# Mutating a nanobody against a bacterial acyl carrier protein

Target, bacterial acyl carrier protein: MSLATRSDVEGAVINVANDMVAGWDIELPNGINAETRLMEDLSFESIDVVQFAVAIEQAVDRKGLPFEKLFMKDGEYVDDVELREVSEFLCRELGVH

Starting nanobody, numbered sequentially along the chain: QVQLVESGGGLVQAGGSLRLSCAASGFSNGDMLLRWYRQAPGKEREWVAAIVSSNGNTYYADSVKGRFTISRDNAKNTVYLQMNSLKPEDTAVYYCNVFGFDEGDRPGEYWGQGTQVTVSA

Modelled complex:
């Protein structure tokens, strides 16, 4: 997938999330979208977060991404992350506007 | 608390080898993305290699592929970087990095203090 636009990046993130949870026994009444939360909605465990990070790097063809920035706001850890926030993080790191 | 301690840096002639070690502690039993980065004087820090602790998958930057090998000792919770066929352009401070979860189950990225590698012509 071309990653020329912010919409392309968001689509890639949503696709990674869909692929990861395919076959999982979880309830997603509204499907997966930009507001979907990794922990609360997708029930990610630590192994899933690391696997998600690796899958994201493969999808955007970029290694060494600073994933801590995704989980930190104003020097403090956040409890959860929306897919929109993943997409915004990636756009900043990749230079996509 | 999470701690990363690198060792194994030093001075070596071009064509030589070094093995870097990074001892990791304070992480939960979850998965870890273990990485090596390096920073040469006046340059930005760059990613070098990665290994995923749960499945052992490895990844390398093009500049080191075929010369460097990342590996892990599960029993010692230690990650290694075997550097062969070293070149002067490999001269840098090498940093161990982990993206993982601490004992409080919080995701984070952790850095060691670095170990100097100097490759003389």
């Amino acid at each position: 997938m071309s990653l020329a636009t912010r919409s392309d990046v968001e689509g890639a993130v949503i696709n990674v999330a869909n692929d990861m949870v395919a076959g999982w026994d979880i309830e997603l009444p509204n499907g997966i979208n930009a507001e979907t939360r990794l922990m609360e909605d997708l029930s990610f465990e630590s192994i899933d977060v690391v696997q998600f990070a690796v899958a994201i790097e493969q999808a955007v063809d970029r290694k060494g991404l600073p994933f801590e920035k995704l989980f930190m706001k104003d020097g403090e850890y956040v409890d959860d992350v929306e897919l929109r926030e993943v997409s915004e993080f990636l756009c900043r790191e990749l230079g996509v506007h | 608390q999470v701690q990363l301690v690198e060792s194994g840096g030093g001075l070596v002639q071009a064509g030589g080898s070094l093995r870097l070690s990074c001892a990791a502690s304070g992480f939960s039993n979850g998965d870890m993305l273990l990485r090596w980065y390096r920073q040469a004087p006046g340059k930005e820090r760059e990613w070098v290699a990665a290994i995923v602790s749960s499945n052992g998958n490895t990844y390398y930057a093009d500049s080191v592929k075929g010369r460097f090998t990342i590996s892990r000792d599960n029993a010692k919770n230690t990650v290694y970087l075997q550097m062969n066929s070293l070149k002067p352009e490999d001269t840098a401070v090498y940093y161990c990095n982990v993206f993982g979860f601490d004992e409080g189950d919080r995701p984070g990225e952790y850095w060691g203090q670095g170990t100097q590698v100097t490759v003389s012509a």

All structures and binding outcomes here come from computational prediction rather than measurement.

## Trial 1

The binder's CDR3 takes three mutations: F to H at position 99, F to M at 101 and P to Y at 107. F99 packs against target V49, A53, F67 and F71, F101 against S46 and V49, and P107 against F71.

The mutant complex is likely far looser than that of the starting design, which remains the incumbent. No reliable pose emerges. Polar histidine probably suits this hydrophobic patch poorly, though any of the three could be responsible.

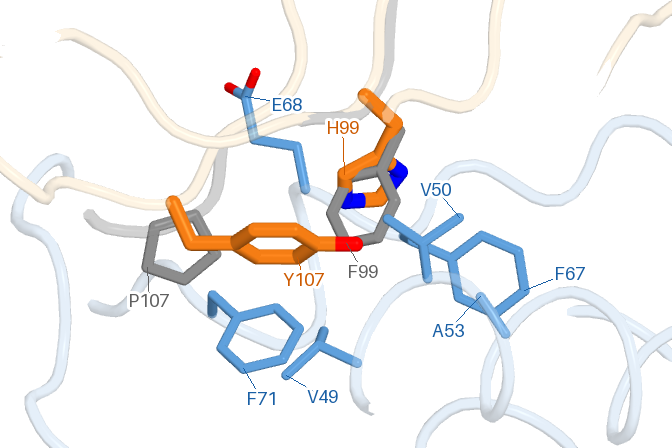
F to H at 99 and P to Y at 107 are overlaid on the earlier pose near target V49, F67 and F71, with old side chains gray, new ones orange and target residues blue. The close-ups each come from a single predicted structure, whose polar contacts are dashed; the discussion ignores those that don't recur across predictions.

## Trial 2

The mutation is G to F at position 108 in CDR3, where glycine only grazes target E68 and Y77.

Due to this mutation, the predicted interaction is severely undermined, and the incumbent stays. The variant has no dependable pose; a rigid, bulky ring may not fit this part of the loop.

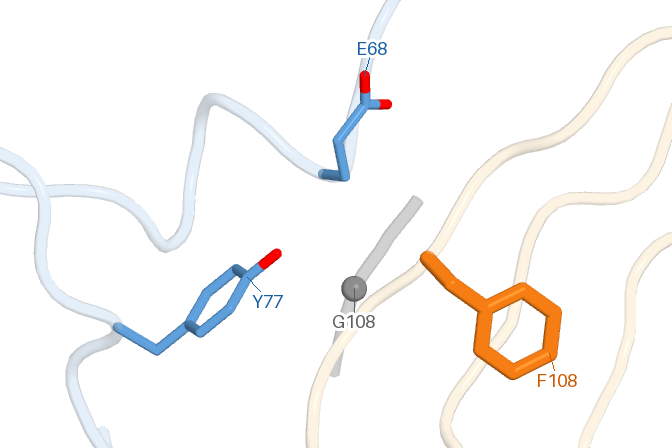
G to F at 108 is shown with target E68 and Y77.

## Trial 3

L to M at position 34 in CDR1 accompanies G to K at position 108. L34 has no steady contact with the target, and G108 skims target E68 and Y77.

Following these mutations, predicted binding is enhanced, and the variant becomes the incumbent. M34 also makes no steady contact, while K108 rests on target Y77. Lysine's flexible chain may fit where phenylalanine's ring does not, but methionine could be helping indirectly.

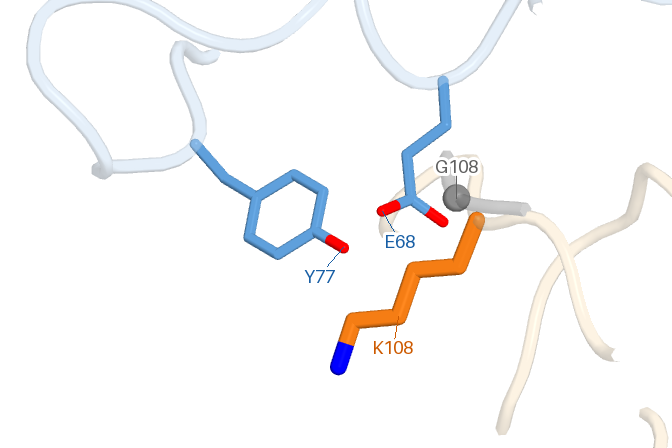
G to K at 108 appears beside target E68 and Y77.

## Trial 4

Next comes E to K at position 109 in CDR3. E109 packs against target P66 and E68, hydrogen bonds to the backbone of F67, and bonds through its own backbone to E68.

Scored against the incumbent, the variant is predicted to bind far worse and is dropped. It cannot be placed with confidence. Lysine might seem a natural partner for target E68, but it cannot accept a hydrogen bond from a backbone amide, which is probably the carboxylate's job.

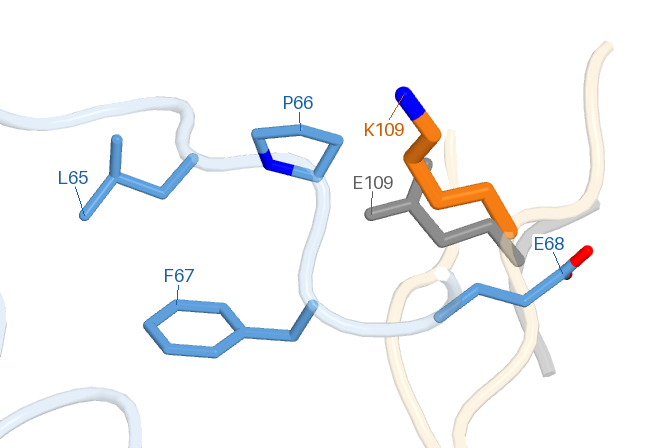
E to K at 109 is overlaid on the earlier pose near target P66, F67 and E68.

## Trial 5

The mutation is Y to R at position 59 in CDR2, where tyrosine lies against target V54 and K63.

The predicted effect on binding is a large reduction, so the incumbent stands. No trustworthy pose results. Arginine likely gives up the ring's packing while bringing positive charge near target K63.

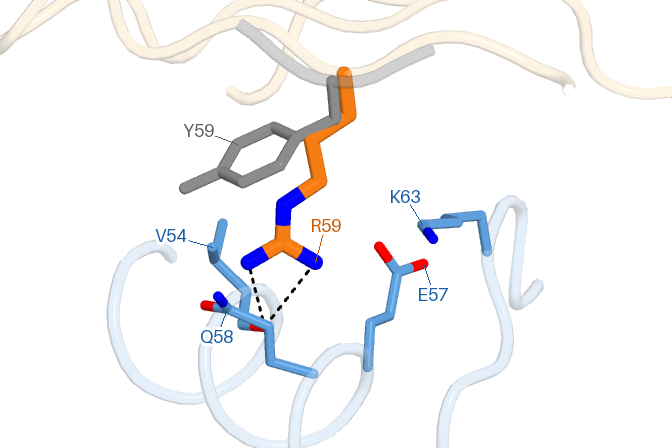
Y to R at 59 is shown with target V54 and K63.

## Trial 6

Also in CDR2 is S to A at position 54, whose serine hydrogen bonds to target Q51.

The complex bearing this mutation is likely tighter, making it the new incumbent. A54 packs against target I47. Binder N29 and D31 gain hydrogen bonds to target S46, and D31 trades packing on V50 for S46. A small nonpolar group apparently suits the isoleucine and may let CDR1 settle differently.

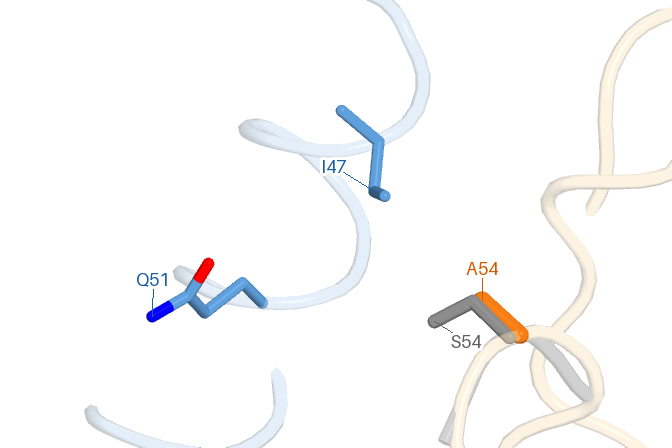
S to A at 54 appears with target I47 and Q51.

## Trial 7

D to G at position 105 in CDR3 is paired with E to D at position 109. D105 brushes target Y77, while E109 holds the stretch from P66 to E68.

The predicted interaction is essentially undisturbed, and the incumbent is kept. G105 still brushes Y77. D109 hydrogen bonds to the backbone of target E68 instead of F67, loses P66 and sits near E68's like charge, while binder F101 gains target V50. These shifts may cancel out.

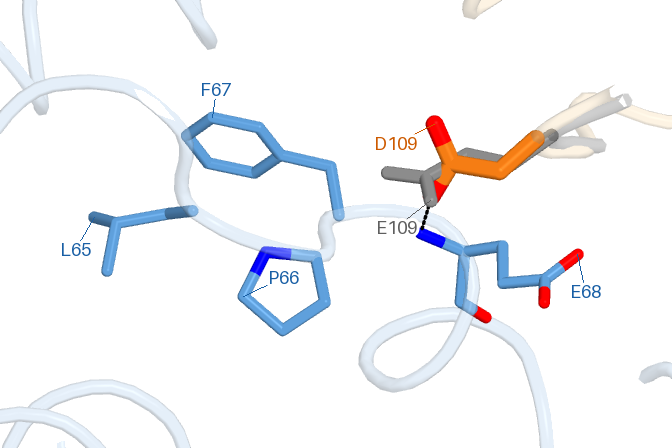
E to D at 109 is shown along target L65 to E68.

## Trial 8

This trial combines S to A at position 28 in CDR1, P to I at 107 and K to G at 108. S28 has no steady contact, P107 packs on target F71 and Y77, and K108 now just grazes E68.

Following these mutations, predicted binding is reduced, and they are discarded. I107 meets target V49 and F71 but loses Y77, A28 and G108 contribute little contact, and binder F99 picks up target A53. The contacts do not clearly explain the decline; proline's stiffening of the loop may matter.

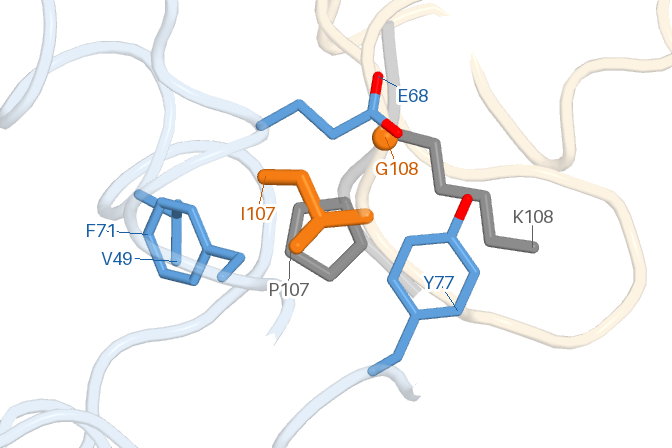
P to I at 107 and K to G at 108 appear with target V49, E68, F71 and Y77.

## Trial 9

D to G at position 105 joins K to G at position 108. The old residues lightly touch target Y77 and E68, respectively.

This variant's predicted binding is judged about equivalent, so the incumbent remains. G105 has no steady contact, and G108 skims target E68 and Y77. Both old side chains seem dispensable, which points to position 28 or 107 as the trouble in trial 8.

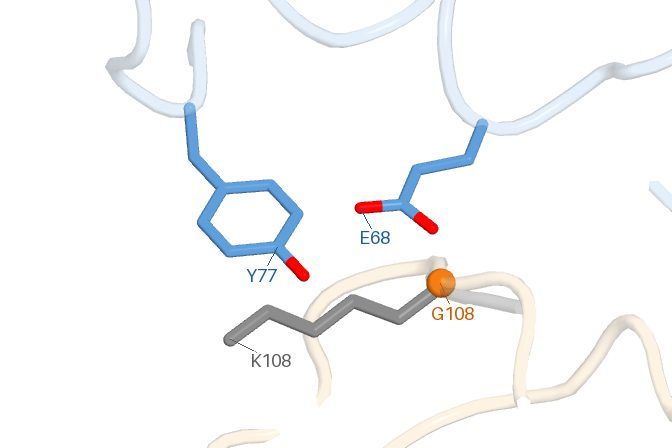
K to G at 108 is shown near target E68 and Y77.

## Trial 10

The mutations are F to R at position 99, F to M at 101 and E to H at 109. F99 covers target V49 and F67, F101 covers S46 and V49, and E109 lies along P66 to E68.

The predicted effect is a steep reduction in binding, and the variant is rejected. The binder adopts a different pose: R99 forms a salt bridge with target D48 and contacts W24 and the S43 backbone, M101 meets W24 and I26, and H109 meets I47. These contacts apparently cannot replace the original CDR3 grip.

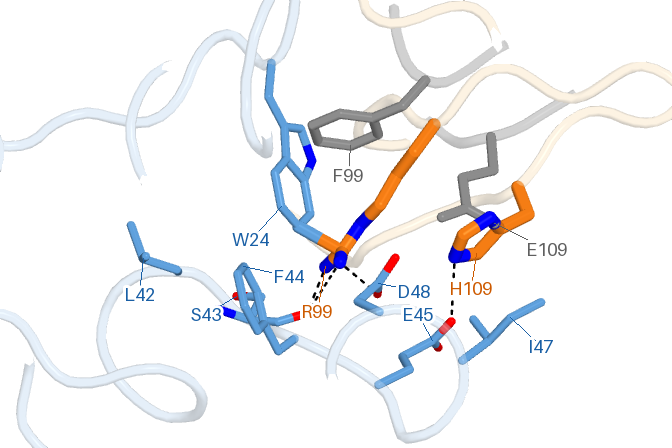
F to R at 99 and E to H at 109 appear near target W24, S43, I47 and D48, with the old binder overlaid on the new pose.

## Trial 11

D to V at position 105 comes with P to V at 107 and E to K at 109. D105 grazes target Y77, P107 packs on F71 and Y77, and E109 bonds to the F67 backbone.

The resulting complex is likely far looser than the incumbent's and is set aside. It lacks a credible pose. K109 did as much alone in trial 4, so little can be learned about the valines.

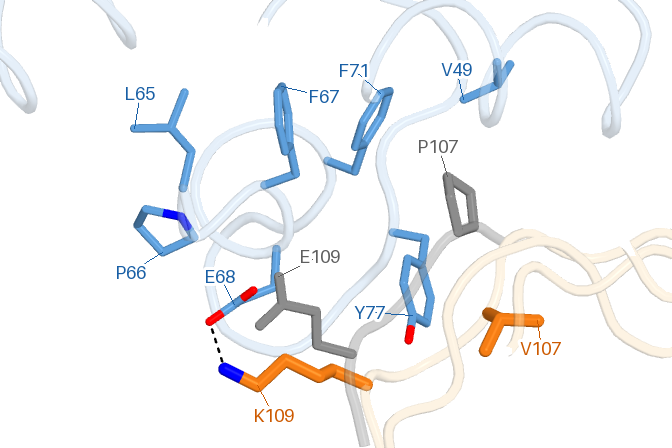
E to K at 109 and P to V at 107 are shown with target F67, E68, F71 and Y77.

## Trial 12

CDR1 receives M to V at position 32 and L to P at 33. M32 hardly reaches target V50, whereas L33 packs against V54.

Due to this pair, the predicted interaction is badly undermined, leaving the incumbent in place. No pose is convincing. Proline may both shorten the hydrophobic contact and distort the binder's backbone, though valine cannot be cleared.

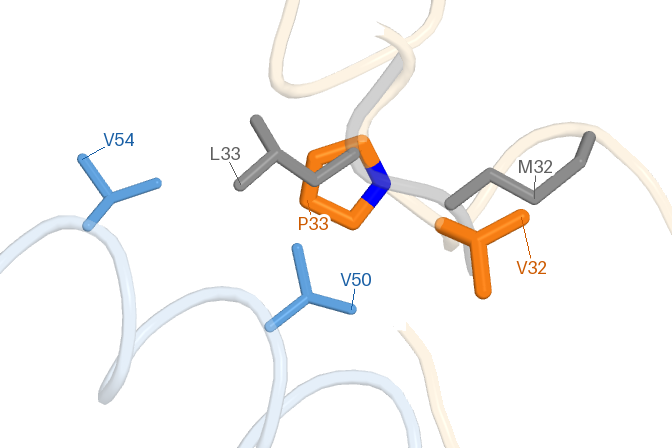
L to P at 33 and M to V at 32 are overlaid on the earlier pose near target V50 and V54.

## Trial 13

E to D at position 109 is now made alone, replacing the glutamate that contacts target P66, F67 and E68.

Following this mutation, predicted binding is about unaltered, and the incumbent holds. As in trial 7, D109 packs on target E68 and bonds to its backbone, close to its negative charge. Either acid seems able to anchor the loop.

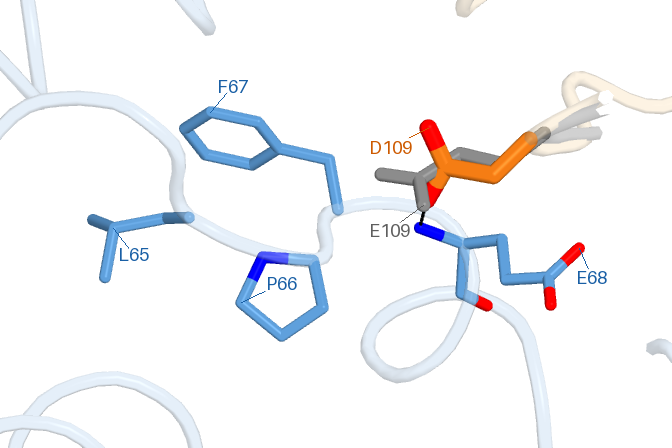
E to D at 109 appears beside target P66, F67 and E68.

## Trial 14

CDR1 takes N to T at position 29, D to E at 31 and R to N at 35. N29 and D31 hydrogen bond to target S46, and D31 also bonds to the I47 backbone. R35 forms a salt bridge with target E57 and bonds to the L65 backbone.

The variant's predicted binding is judged far worse, and it is not kept. Its pose is uncertain. Asparagine lacks arginine's reach and charge, a plausible cause, but the bonds around target S46 may suffer too.

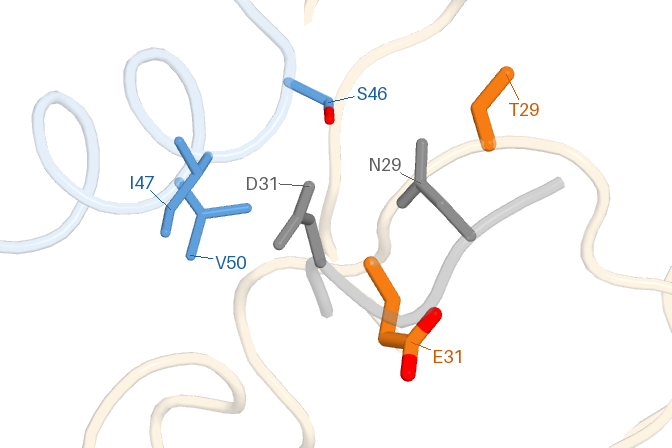
D to E at 31 and N to T at 29 are overlaid on the earlier pose near target S46 and I47.

## Trial 15

D to N at position 31 is combined with F to L at 101. D31 packs and hydrogen bonds at target S46 and I47, and F101 lies on S46 and V49.

The predicted effect is a large reduction in binding, so the incumbent continues. L101 keeps the same partners. N31 still bonds to target S46 and packs on I47, but loses the I47 backbone bond, and binder N29 releases S46. Removing the charge may weaken this network, although leucine's smaller surface could also cost.

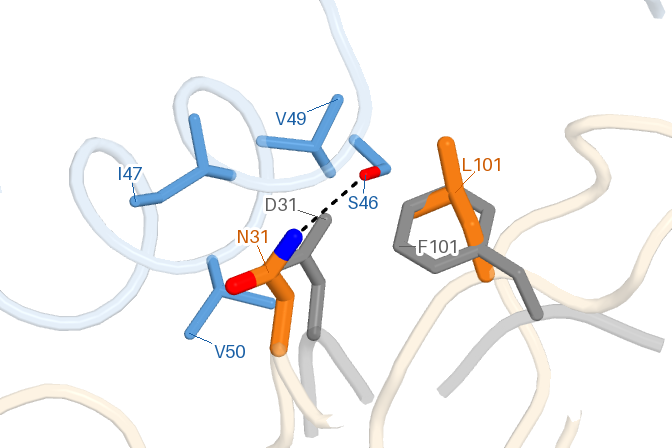
D to N at 31 and F to L at 101 are shown with target S46, I47 and V49.

## Trial 16

L to S at position 33 accompanies Y to K at 59. Both old residues pack against target V54, and Y59 also meets K63.

This complex is likely much looser, and the incumbent is retained. No reliable pose is found. Target V54 probably loses its hydrophobic cover, and lysine repeats the positive charge tried in trial 5.

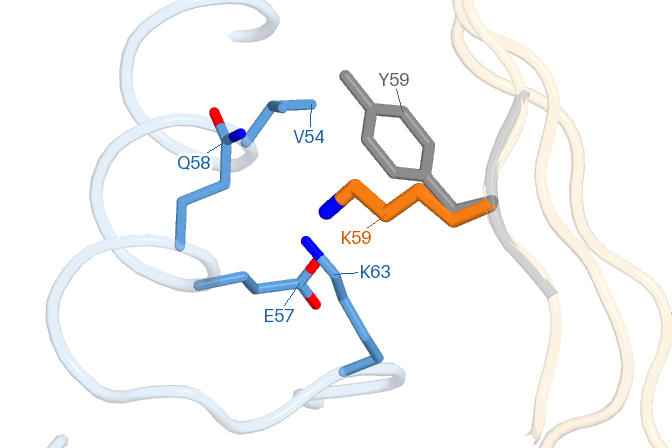
Y to K at 59 is overlaid on the earlier pose near target V54 and K63.

## Trial 17

The mutations are F to R at position 99 and R to K at 106. F99 sits on target V49 and F67, and R106 on Y77.

Due to these mutations, the predicted interaction is greatly undermined, and neither is carried forward. The binder has no well-defined placement. A charge on the hydrophobic patch is the likelier culprit, though neither mutation is tested alone.

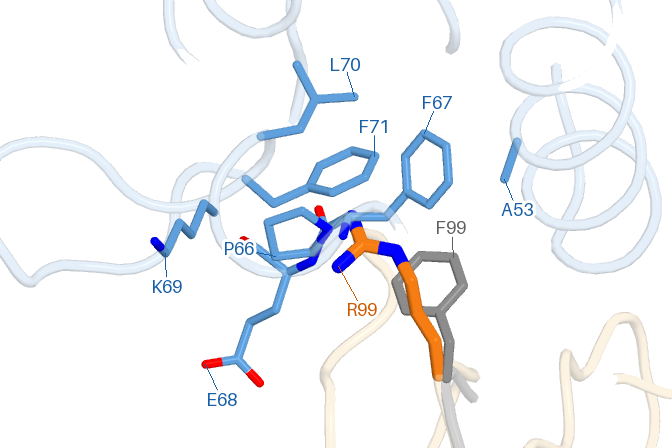
F to R at 99 is overlaid on the earlier pose near target A53, F67 and F71.

## Trial 18

N to Q at position 29 joins L to W at 33 and R to W at 35. N29 bonds to target S46, L33 packs on V54, and R35 engages E57 and the L65 backbone.

Following these mutations, predicted binding is sharply reduced, and the incumbent stays. No dependable pose appears. The tryptophans may crowd the interface, and neither can supply the salt bridge.

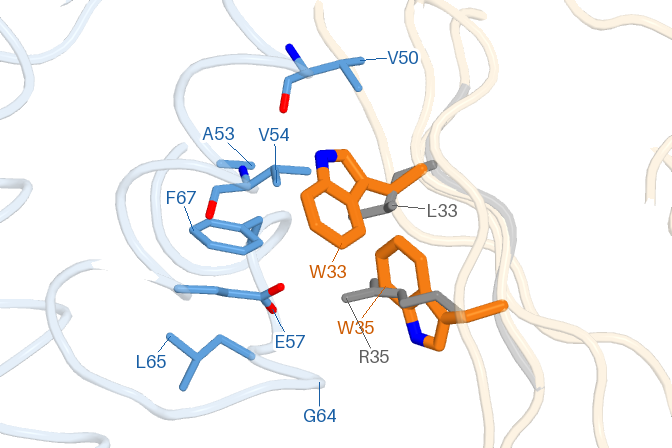
L to W at 33 and R to W at 35 are overlaid on the earlier pose near target V54, E57 and L65.

## Trial 19

D to G at position 105, K to G at 108 and E to D at 109 are made together. D105 and K108 graze target Y77 and E68, respectively, while E109 holds P66 to E68.

The variant's predicted binding is judged better, and it becomes the incumbent. The glycines make little or no contact, but D109 now hydrogen bonds to the backbones of both target F67 and E68. Subsets of these mutations were neutral in trials 7, 9 and 13, so the gain seems to need the combination. Perhaps a more flexible loop lets the shorter acid seat itself.

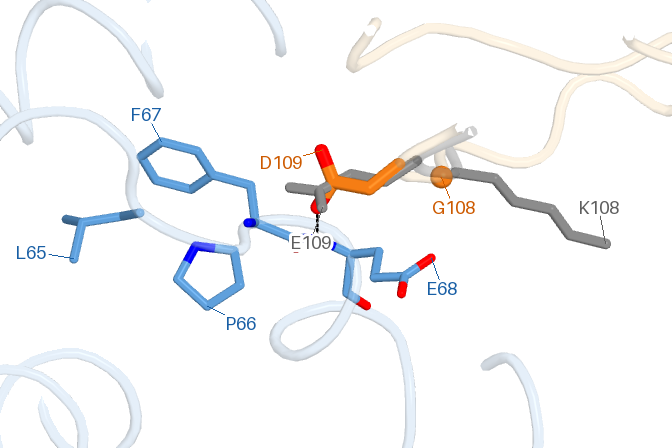
E to D at 109 and K to G at 108 appear along target L65 to E68.

## What the target wants

The best design overall comes from trial 19: QVQLVESGGGLVQAGGSLRLSCAASGFSNGDMLMRWYRQAPGKEREWVAAIVSANGNTYYADSVKGRFTISRDNAKNTVYLQMNSLKPEDTAVYYCNVFGFDEGGRPGDYWGQGTQVTVSA

It carries M34, A54, G105 and D109, with position 108 back to glycine. Its interface is confidently modelled, and it is predicted to bind far better than the starting nanobody.

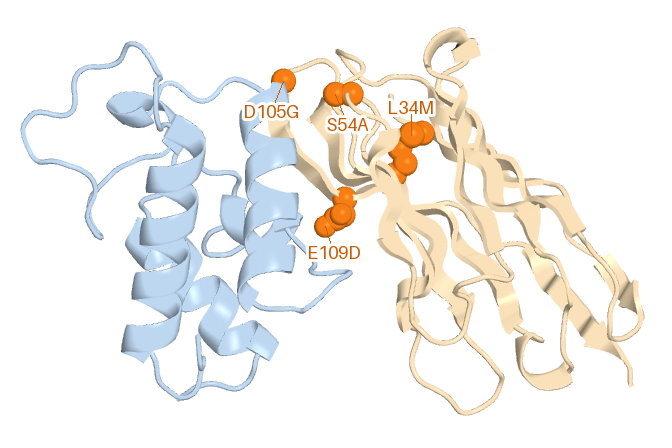
The final complex shows the target in pale blue, the binder in pale orange and the side chains that differ from the start as orange spheres.

The predictions favor hydrophobic cover for the target's helices: binder F99 and F101 around target V49 and F67, P107 on F71, L33 and Y59 on V54, and a small A54 against I47. Binder Y37 and W47, at target G64 and K63, are never varied.

Around this core, they favor precise polar contacts: binder N29 and D31 at target S46 and I47, R35 paired with E57, and an acid at 109 facing the backbone of F67 and E68. Aspartate does best there with glycines at both 105 and 108.

The clearest things to avoid, each tested alone, are lysine at binder position 109, arginine at 59 and phenylalanine at 108. Polar or charged residues at 99 and replacements at 31, 33, 35, 101 or 107 also look risky, though that evidence comes only from combined mutations.